# Reading the interface between a minibinder and a flavodoxin-like domain

The surface this binder covers is a cluster of loops with acidic helices beside them. The loops offer threonines, glycines, a histidine, a tyrosine and a tryptophan, while the helices are lined with glutamate and aspartate. The target is a flavodoxin-like domain-containing protein from Rubrobacter.

Target sequence: MKITISVSKLLGEARRGGEMERVVILVGTETGTAEDVAGEMAEALEGAGVGVEVVDMEDVGPGVFGGGRAVIVCTATHGDGELPENSVGLYEQLVEERPDLGGVAFAVCGLGDSAYPDFCAAGRIWSRTLGELGAEEVIRRYEIDGWPEEEDVEGAREWAGRAVERFRELVRGRG

The binder is a 68-residue minibinder with two helices and a long C-terminal tail.

Starting sequence: MPRRPTRAERLAFQEAQRGPRRALREARRSGDREAYARLFAELARAFAEYYRRYYPDRKNIDRLPFPL

The predicted pose of the binder on its target:
């Protein structure tokens, strides 16, 4: 079912749905490990009845933050604290266009390796940039050090559930 | 020959790793330590080769997986 549903159809359902939280997980990755973690989080949220879409950052522009959708950023840190290549375009568009993200709720899952300088710097960049544009970070960043082991993956799944609870609290509080 | 991977090259590498990643996840879940170690080493070698090809000035590319 989900494999056959287009991105635009899922986004349309999230915009029209008032029954379930709709979450977009934006993936910043070079070699696919952050995408794998994002998939684990998506599986956990879907199992809890949350509508989730996992999206490669290269495939979207700043409009992805529109429509009052809750966002999870799941990003590796590339090189010496840099953004993964697939995420650079979206980041540069946000910095240049400076859209007003007031009303956007988000959370960040960052991957890095503490053996390198600037551990999880990409995650921090996203937290800062989205916050400066007016978005609200609803929970402390979840950070994975090195290769994601079973504990890291399970922690990310549980953390994602807590992020959704916070998204829901914000929607109800705004109502 | 480009030093940086094209989008197609990045996506092809990511796709090639989906099976190995799935197998590694299954080995972790089942507690098969020997399979996990073998599969992790194979994945680490593939990542290192990718980085040597496209990012030859990167330090510590043999300390996998980084960046992920």

All structures and binding outcomes here are computed estimates, and none has been measured. Each mutant changes only the binder and is compared with the reference, the best design up to that point.

## The second helix and the target's Trp147

The binder's Phe40, in the second helix, rests against the target's Trp147. Does F40W make this binder stickier to the target?

No, it is predicted to be less sticky. The mutant has no reliable modelled placement, so its contacts are unknown. Tryptophan is bulkier than phenylalanine, and the larger ring may fit poorly in this version of the interface.

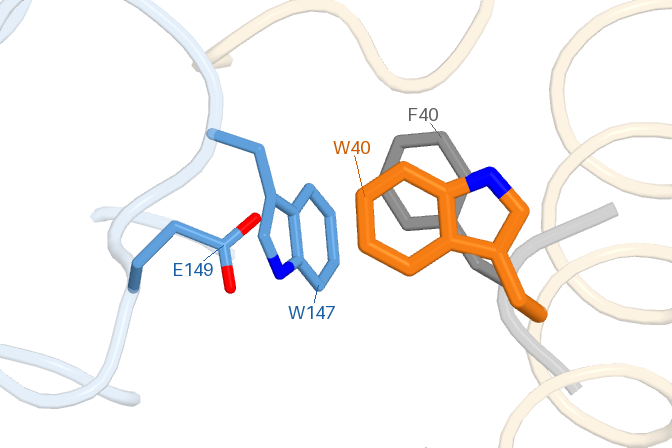
F40W beside the target's Trp147 and Glu149, with the old side chain in gray, the new one in orange and target residues in blue. Throughout, dashed lines are the polar contacts of just the one model drawn; the text counts only contacts that most of the models share.

Imagine instead that F40H puts a smaller ring in place of the phenylalanine that touches the target's Trp147. How would affinity compare?

Predicted affinity is lower than the reference's, and the binding position is again uncertain. Histidine is more polar and probably makes a poorer partner for the indole. In this setting, neither a larger nor a smaller ring matches phenylalanine.

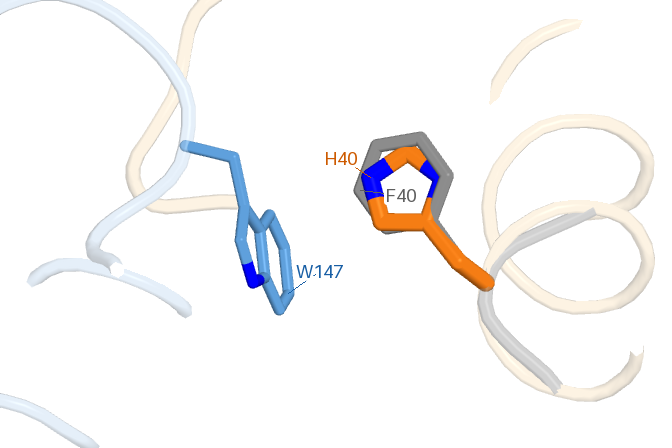
F40H laid onto the reference's pose, next to the target's Trp147.

One helical turn along, the binder's Leu43 also leans on the target's Trp147. Does L43M compromise recognition of the target?

Yes, severely, according to the prediction, which yields no dependable complex. Methionine is hydrophobic too, but it is unbranched and more flexible, so the shape of leucine may matter as much as its greasiness.

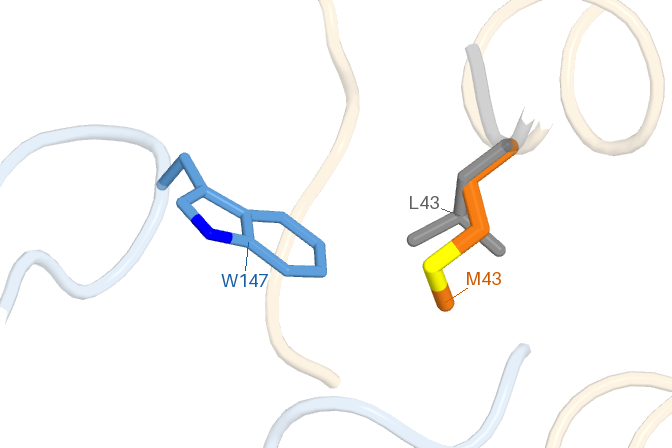
L43M laid onto the reference's pose, with the target's Trp147.

## The first helix and the tail

The binder's Phe13, in the first helix, covers the target's Thr31, and its Phe66, in the tail, lies against the target's Asp113 and Tyr116. How does F13H/F66Q alter the interaction?

The modelled interaction is greatly diminished, with no settled arrangement of the chains. Both changes trade a nonpolar ring for a polar side chain, plausibly weakening the packing, but we cannot apportion the loss between them.

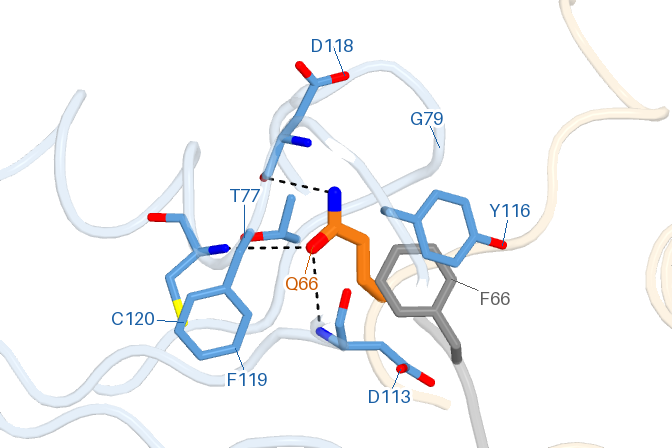
F66Q among target residues including Thr77, Asp113, Tyr116 and Phe119.

The binder's Arg21, in the first helix, lies along the target's Gly32 and Thr33, hydrogen-bonding to Thr33 and to the backbone of Thr31. Its Arg58, in the tail, hydrogen-bonds to the target's His78 and touches Gly79. Does R21Q/R58E make the binder stickier?

No, it is expected to be far less sticky, and where it would sit is unclear. The pair removes two positive charges and adds a negative one opposite an acidic surface. That is a likely cause, though either change could dominate.

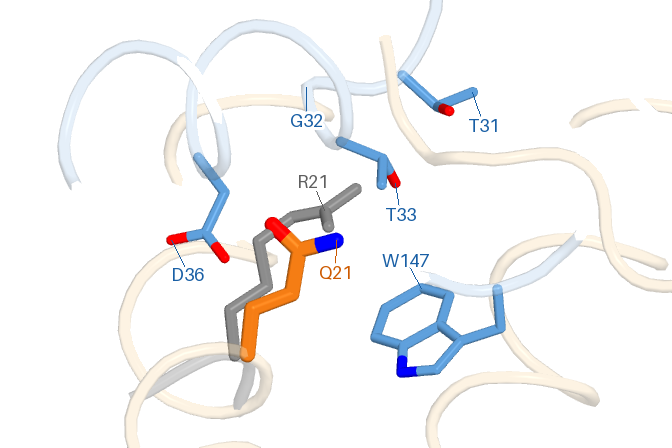
R21Q laid onto the reference's pose, near the target's Thr31, Gly32, Thr33 and Asp36.

The binder's Arg18, also in the first helix, forms a salt bridge with the target's Glu35. Suppose a mutant differs only by R18D: how would its affinity compare?

Computed affinity is much lower, and no trustworthy complex emerges. Aspartate is short and shares glutamate's charge, so an attraction presumably becomes a repulsion.

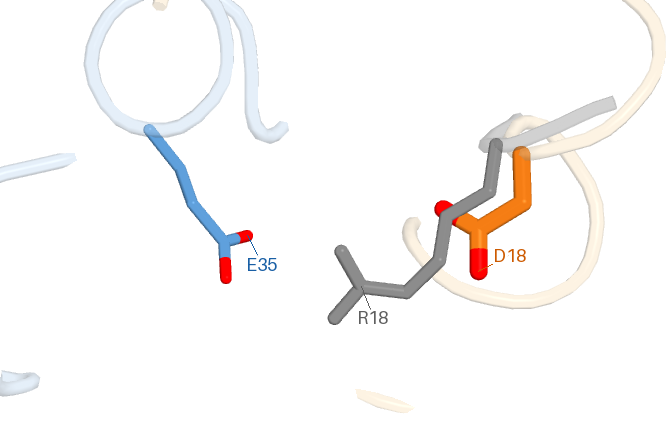
R18D laid onto the reference's pose, opposite the target's Glu35.

The binder's Arg58 meets the target's His78 and Gly79, while Leu68, at the tip of the tail, nestles among the target's Thr33, Leu111 and Pro148. Does R58W/L68A compromise recognition?

No, predicted recognition improves, and this mutant becomes the reference. The binder's Trp58 lies against the target's Gly79 and Tyr116. The backbone of its Ala68 hydrogen-bonds to the target's Thr29 and to the backbone of Glu30. Elsewhere, the binder's Leu24 loses touch with the target's Trp147, and its Tyr36 gives up a hydrogen bond to the target's Glu149.

A broad ring may suit the flat surface that glycine exposes, and a small terminal side chain may let the main chain settle into the target's loop. Neither change is tested alone, so the credit belongs to the pair.

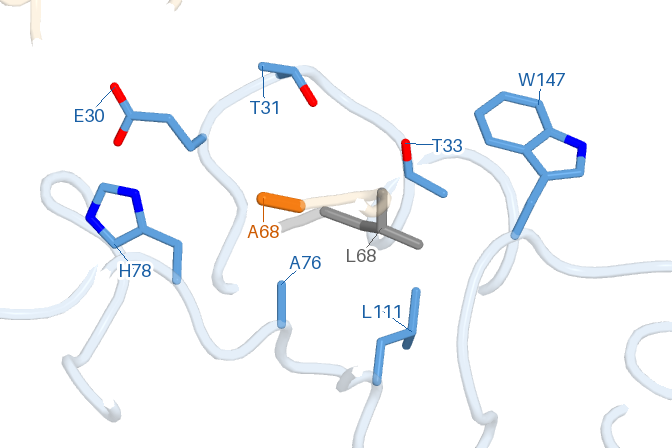
L68A among target residues including Glu30, Thr31, Thr33 and Leu111.

In the new reference, the binder's Arg7, early in the first helix, forms salt bridges with the target's Glu58 and Asp59. Its Arg21 keeps its hydrogen bonds and also brushes the target's Asp36. What does R7H/R21A do to the interaction?

It sharply diminishes the predicted interaction and leaves the docking uncertain. Histidine is shorter than arginine and mostly neutral, and alanine has no side-chain hydrogen-bond donors. Either loss could be responsible.

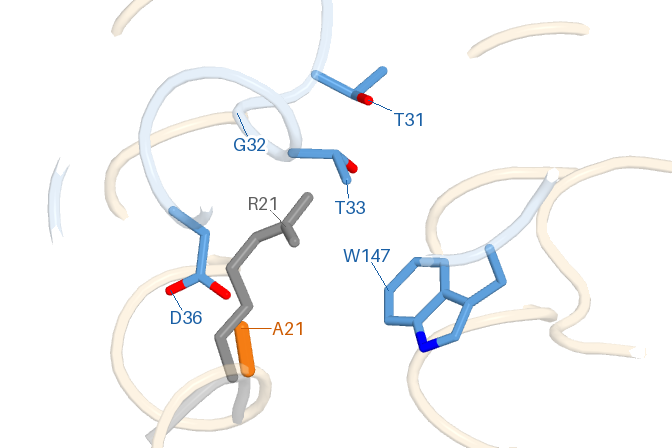
R21A laid onto the reference's pose, near the target's Thr31, Gly32, Thr33 and Asp36.

## Around the target's Glu30 and Thr31

The binder's Tyr50, in the second helix, and Tyr55, in the loop after it, both hydrogen-bond to the target's Glu30. Tyr50 also touches the target's Thr31, and Tyr55 its His78. Does Y50R/Y55R make the binder stickier?

No, the prediction is far less sticky, with no convincing placement. Arginine complements glutamate in charge, but a tyrosine holds its hydroxyl on a rigid ring that also fills space. Flexible side chains may not reproduce that fit at one or both positions.

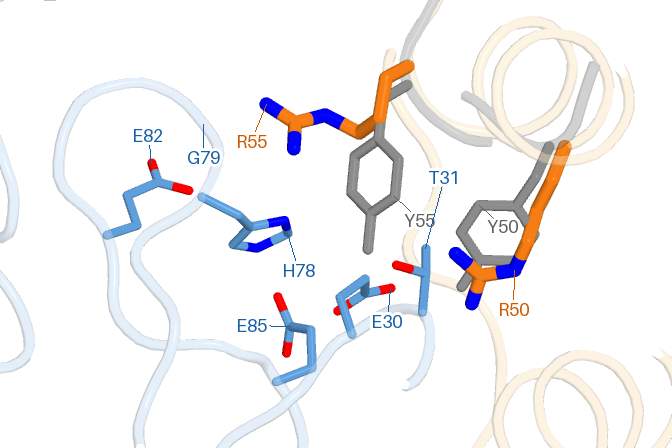
Y50R/Y55R laid onto the reference's pose, with target residues including Glu30, Thr31, His78 and Glu82.

The binder's Arg4, near the N-terminus, forms salt bridges with the target's Glu82 and Glu85, and its Tyr50 meets the target's Glu30 and Thr31. How would the affinity of R4E/Y50R compare?

It is predicted to fall far below the reference's, and the complex is poorly defined. A glutamate at binder position 4 would likely be repelled by its acidic neighbours. Y50R is shared with the previous mutant, which makes it suspect without isolating it.

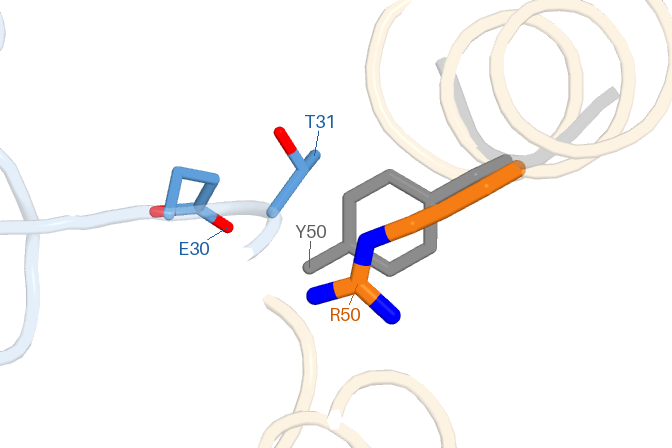
Y50R laid onto the reference's pose, beside the target's Glu30 and Thr31.

The binder's Gln14, in the first helix, hydrogen-bonds to the backbone of the target's Glu30 and touches Thr31. Does changing it together with the salt-bridging Arg4, in R4K/Q14Y, compromise recognition?

Yes, modelled recognition is badly compromised, and no firm position is found. Lysine keeps the charge, so it is tempting to blame a tyrosine crowding the target's loop. However, lysine also lacks arginine's reach and forked head, and the pair cannot separate these explanations.

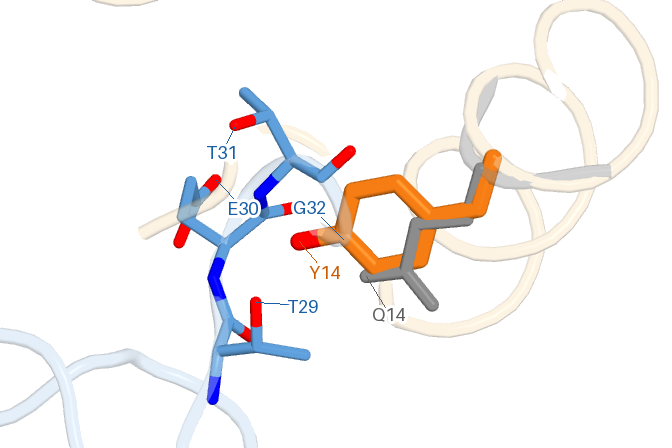
Q14Y laid onto the reference's pose, against the target's Thr29, Glu30, Thr31 and Gly32.

The binder's Arg21 runs past the target's Gly32 and Asp36 and hydrogen-bonds to Thr31 and Thr33. How does R21F alone alter the interaction?

The computed interaction is strongly diminished, with no reliable geometry to inspect. A phenyl ring offers surface but neither hydrogen bonds nor charge, which seems a poor trade on this polar stretch.

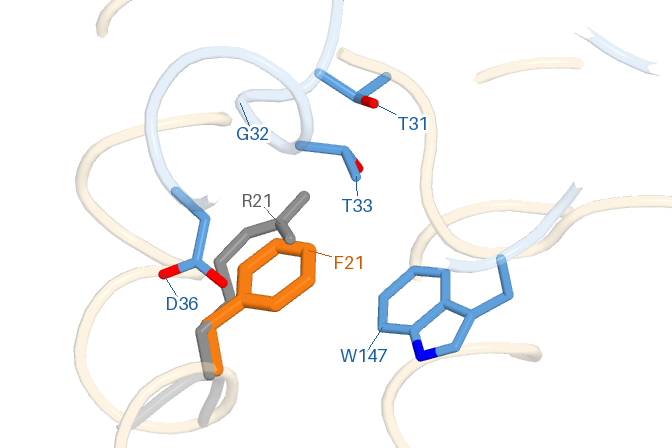
R21F laid onto the reference's pose, near the target's Thr31, Gly32, Thr33 and Asp36.

Leucine is smaller and favors helices. Facing the same target residues, Thr31 through Thr33 and Asp36, does R21L make the binder stickier?

No, it too is predicted to be far less sticky, without a clear binding position. Phenylalanine and leucine each lose alone, and glutamine and alanine lose in pairs. All lack arginine's long reach and charged, hydrogen-bonding tip, which is probably what this site needs.

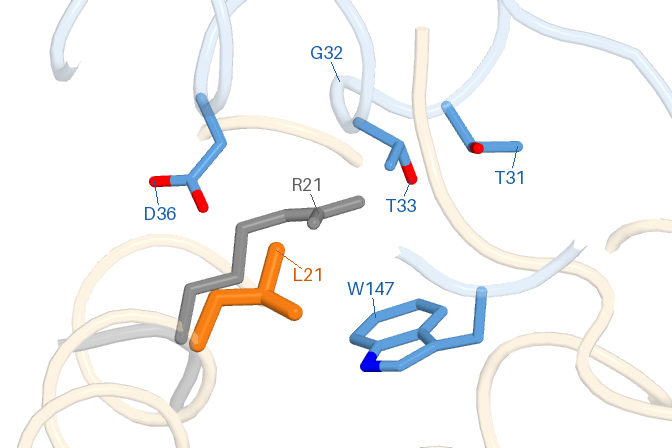
R21L laid onto the reference's pose, with the target's Thr31, Gly32, Thr33 and Asp36.

## Along both helices and the loop beyond

The binder's Phe40 still rests on the target's Trp147, but the reference now carries R58W/L68A. Imagine adding only F40W to it: how would affinity compare?

Predicted affinity is higher, and the change is kept. In this model Trp40 itself makes no consistent contact with the target. The binder's Leu24 regains the target's Trp147 and its Arg4 settles against the target's Glu85, while its Arg21 no longer presses on the target's Thr33.

The benefit may be indirect, through the way the helices sit together. The same change lost ground in the starting design, so its effect appears to depend on the tail changes.

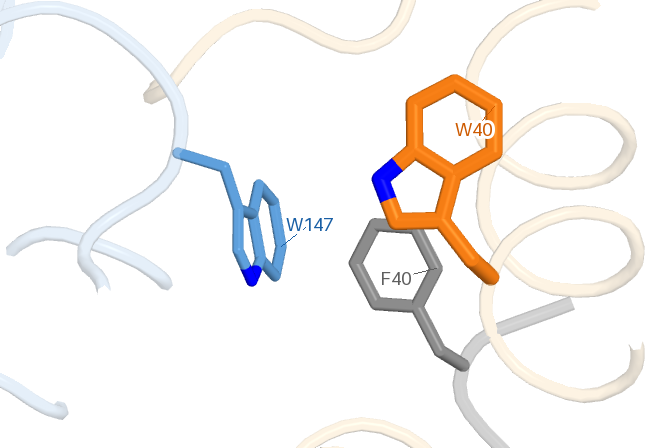
F40W in the design carrying R58W/L68A, with the target's Trp147.

The binder's Gln17, in the first helix, has no lasting contact with the target. Does Q17H compromise recognition?

No, recognition is predicted to improve, and this mutant becomes the reference. His17 also stays clear of the target, but the binder's Arg21, a turn away, gains a salt bridge with the target's Glu35. Histidine may help position that arginine, though the contacts do not show how.

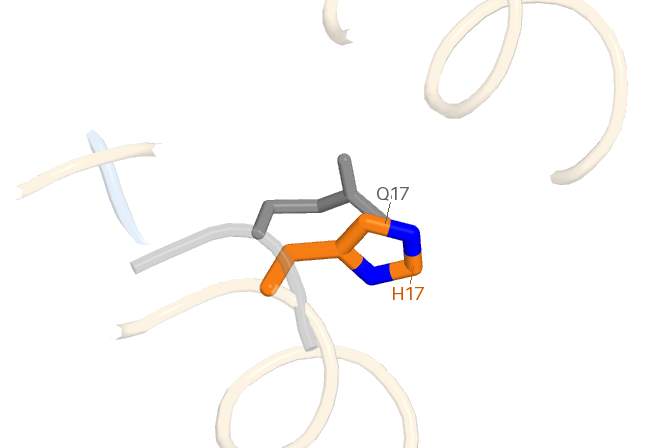
Q17H, with no target residue close enough to be drawn.

The binder's Tyr55 hydrogen-bonds to the target's Glu30 and lies against His78. How does Y55R by itself alter the interaction?

The predicted interaction is greatly diminished. Yet the binder's Arg55 forms salt bridges with the target's Glu30 and Glu82, and its Tyr51 and Arg28 gain contacts too. What disappears is the ring against the target's His78 and the backbone hydrogen bond between the binder's Ala68 and the target's Glu30. These losses may outweigh the salt bridges, whose charges must be partly stripped of water to pair up.

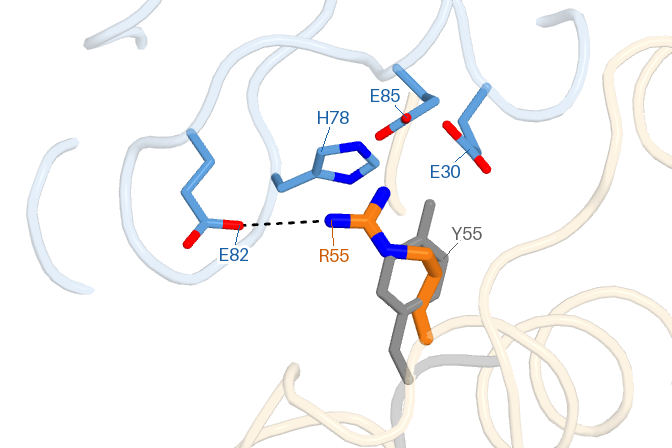
Y55R with the target's Glu30, His78, Glu82 and Glu85.

## What this target wants from a binder

The best design carries Q17H/F40W/R58W/L68A. It is predicted to bind far better than the start, and its interface is modelled with confidence.

Final sequence: MPRRPTRAERLAFQEAHRGPRRALREARRSGDREAYARLWAELARAFAEYYRRYYPDWKNIDRLPFPA

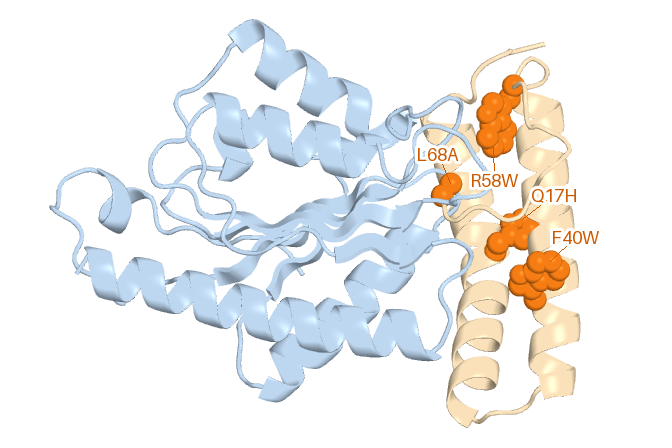
The whole final complex, with the target in pale blue, the binder in pale orange and side chains that differ from the start as orange spheres.

The predictions favor arginines facing the target's acidic helices. The clearest cases are the binder's Arg18, paired with the target's Glu35, and its Arg21, which reaches the target's Glu35, Asp36 and Thr31 backbone. Binder positions 4 and 7 also form salt bridges, though they are changed only in pairs.

Around the target's Trp147, they favor well-fitted hydrophobic side chains: leucine at binder position 43 and, with the altered tail, tryptophan at 40, which does touch Trp147 in the final model. At the target's Glu30 they favor tyrosine at binder position 55 and, less certainly, tyrosine at 50 and glutamine at 14. The binder's tail does best with Trp58 and Ala68 together, and histidine at position 17 helps without touching the target.

The predictions argue against acidic residues opposite the target's carboxylates, nonpolar replacements for the binder's Arg21, and trading a well-seated aromatic ring for a charge merely because a glutamate is nearby.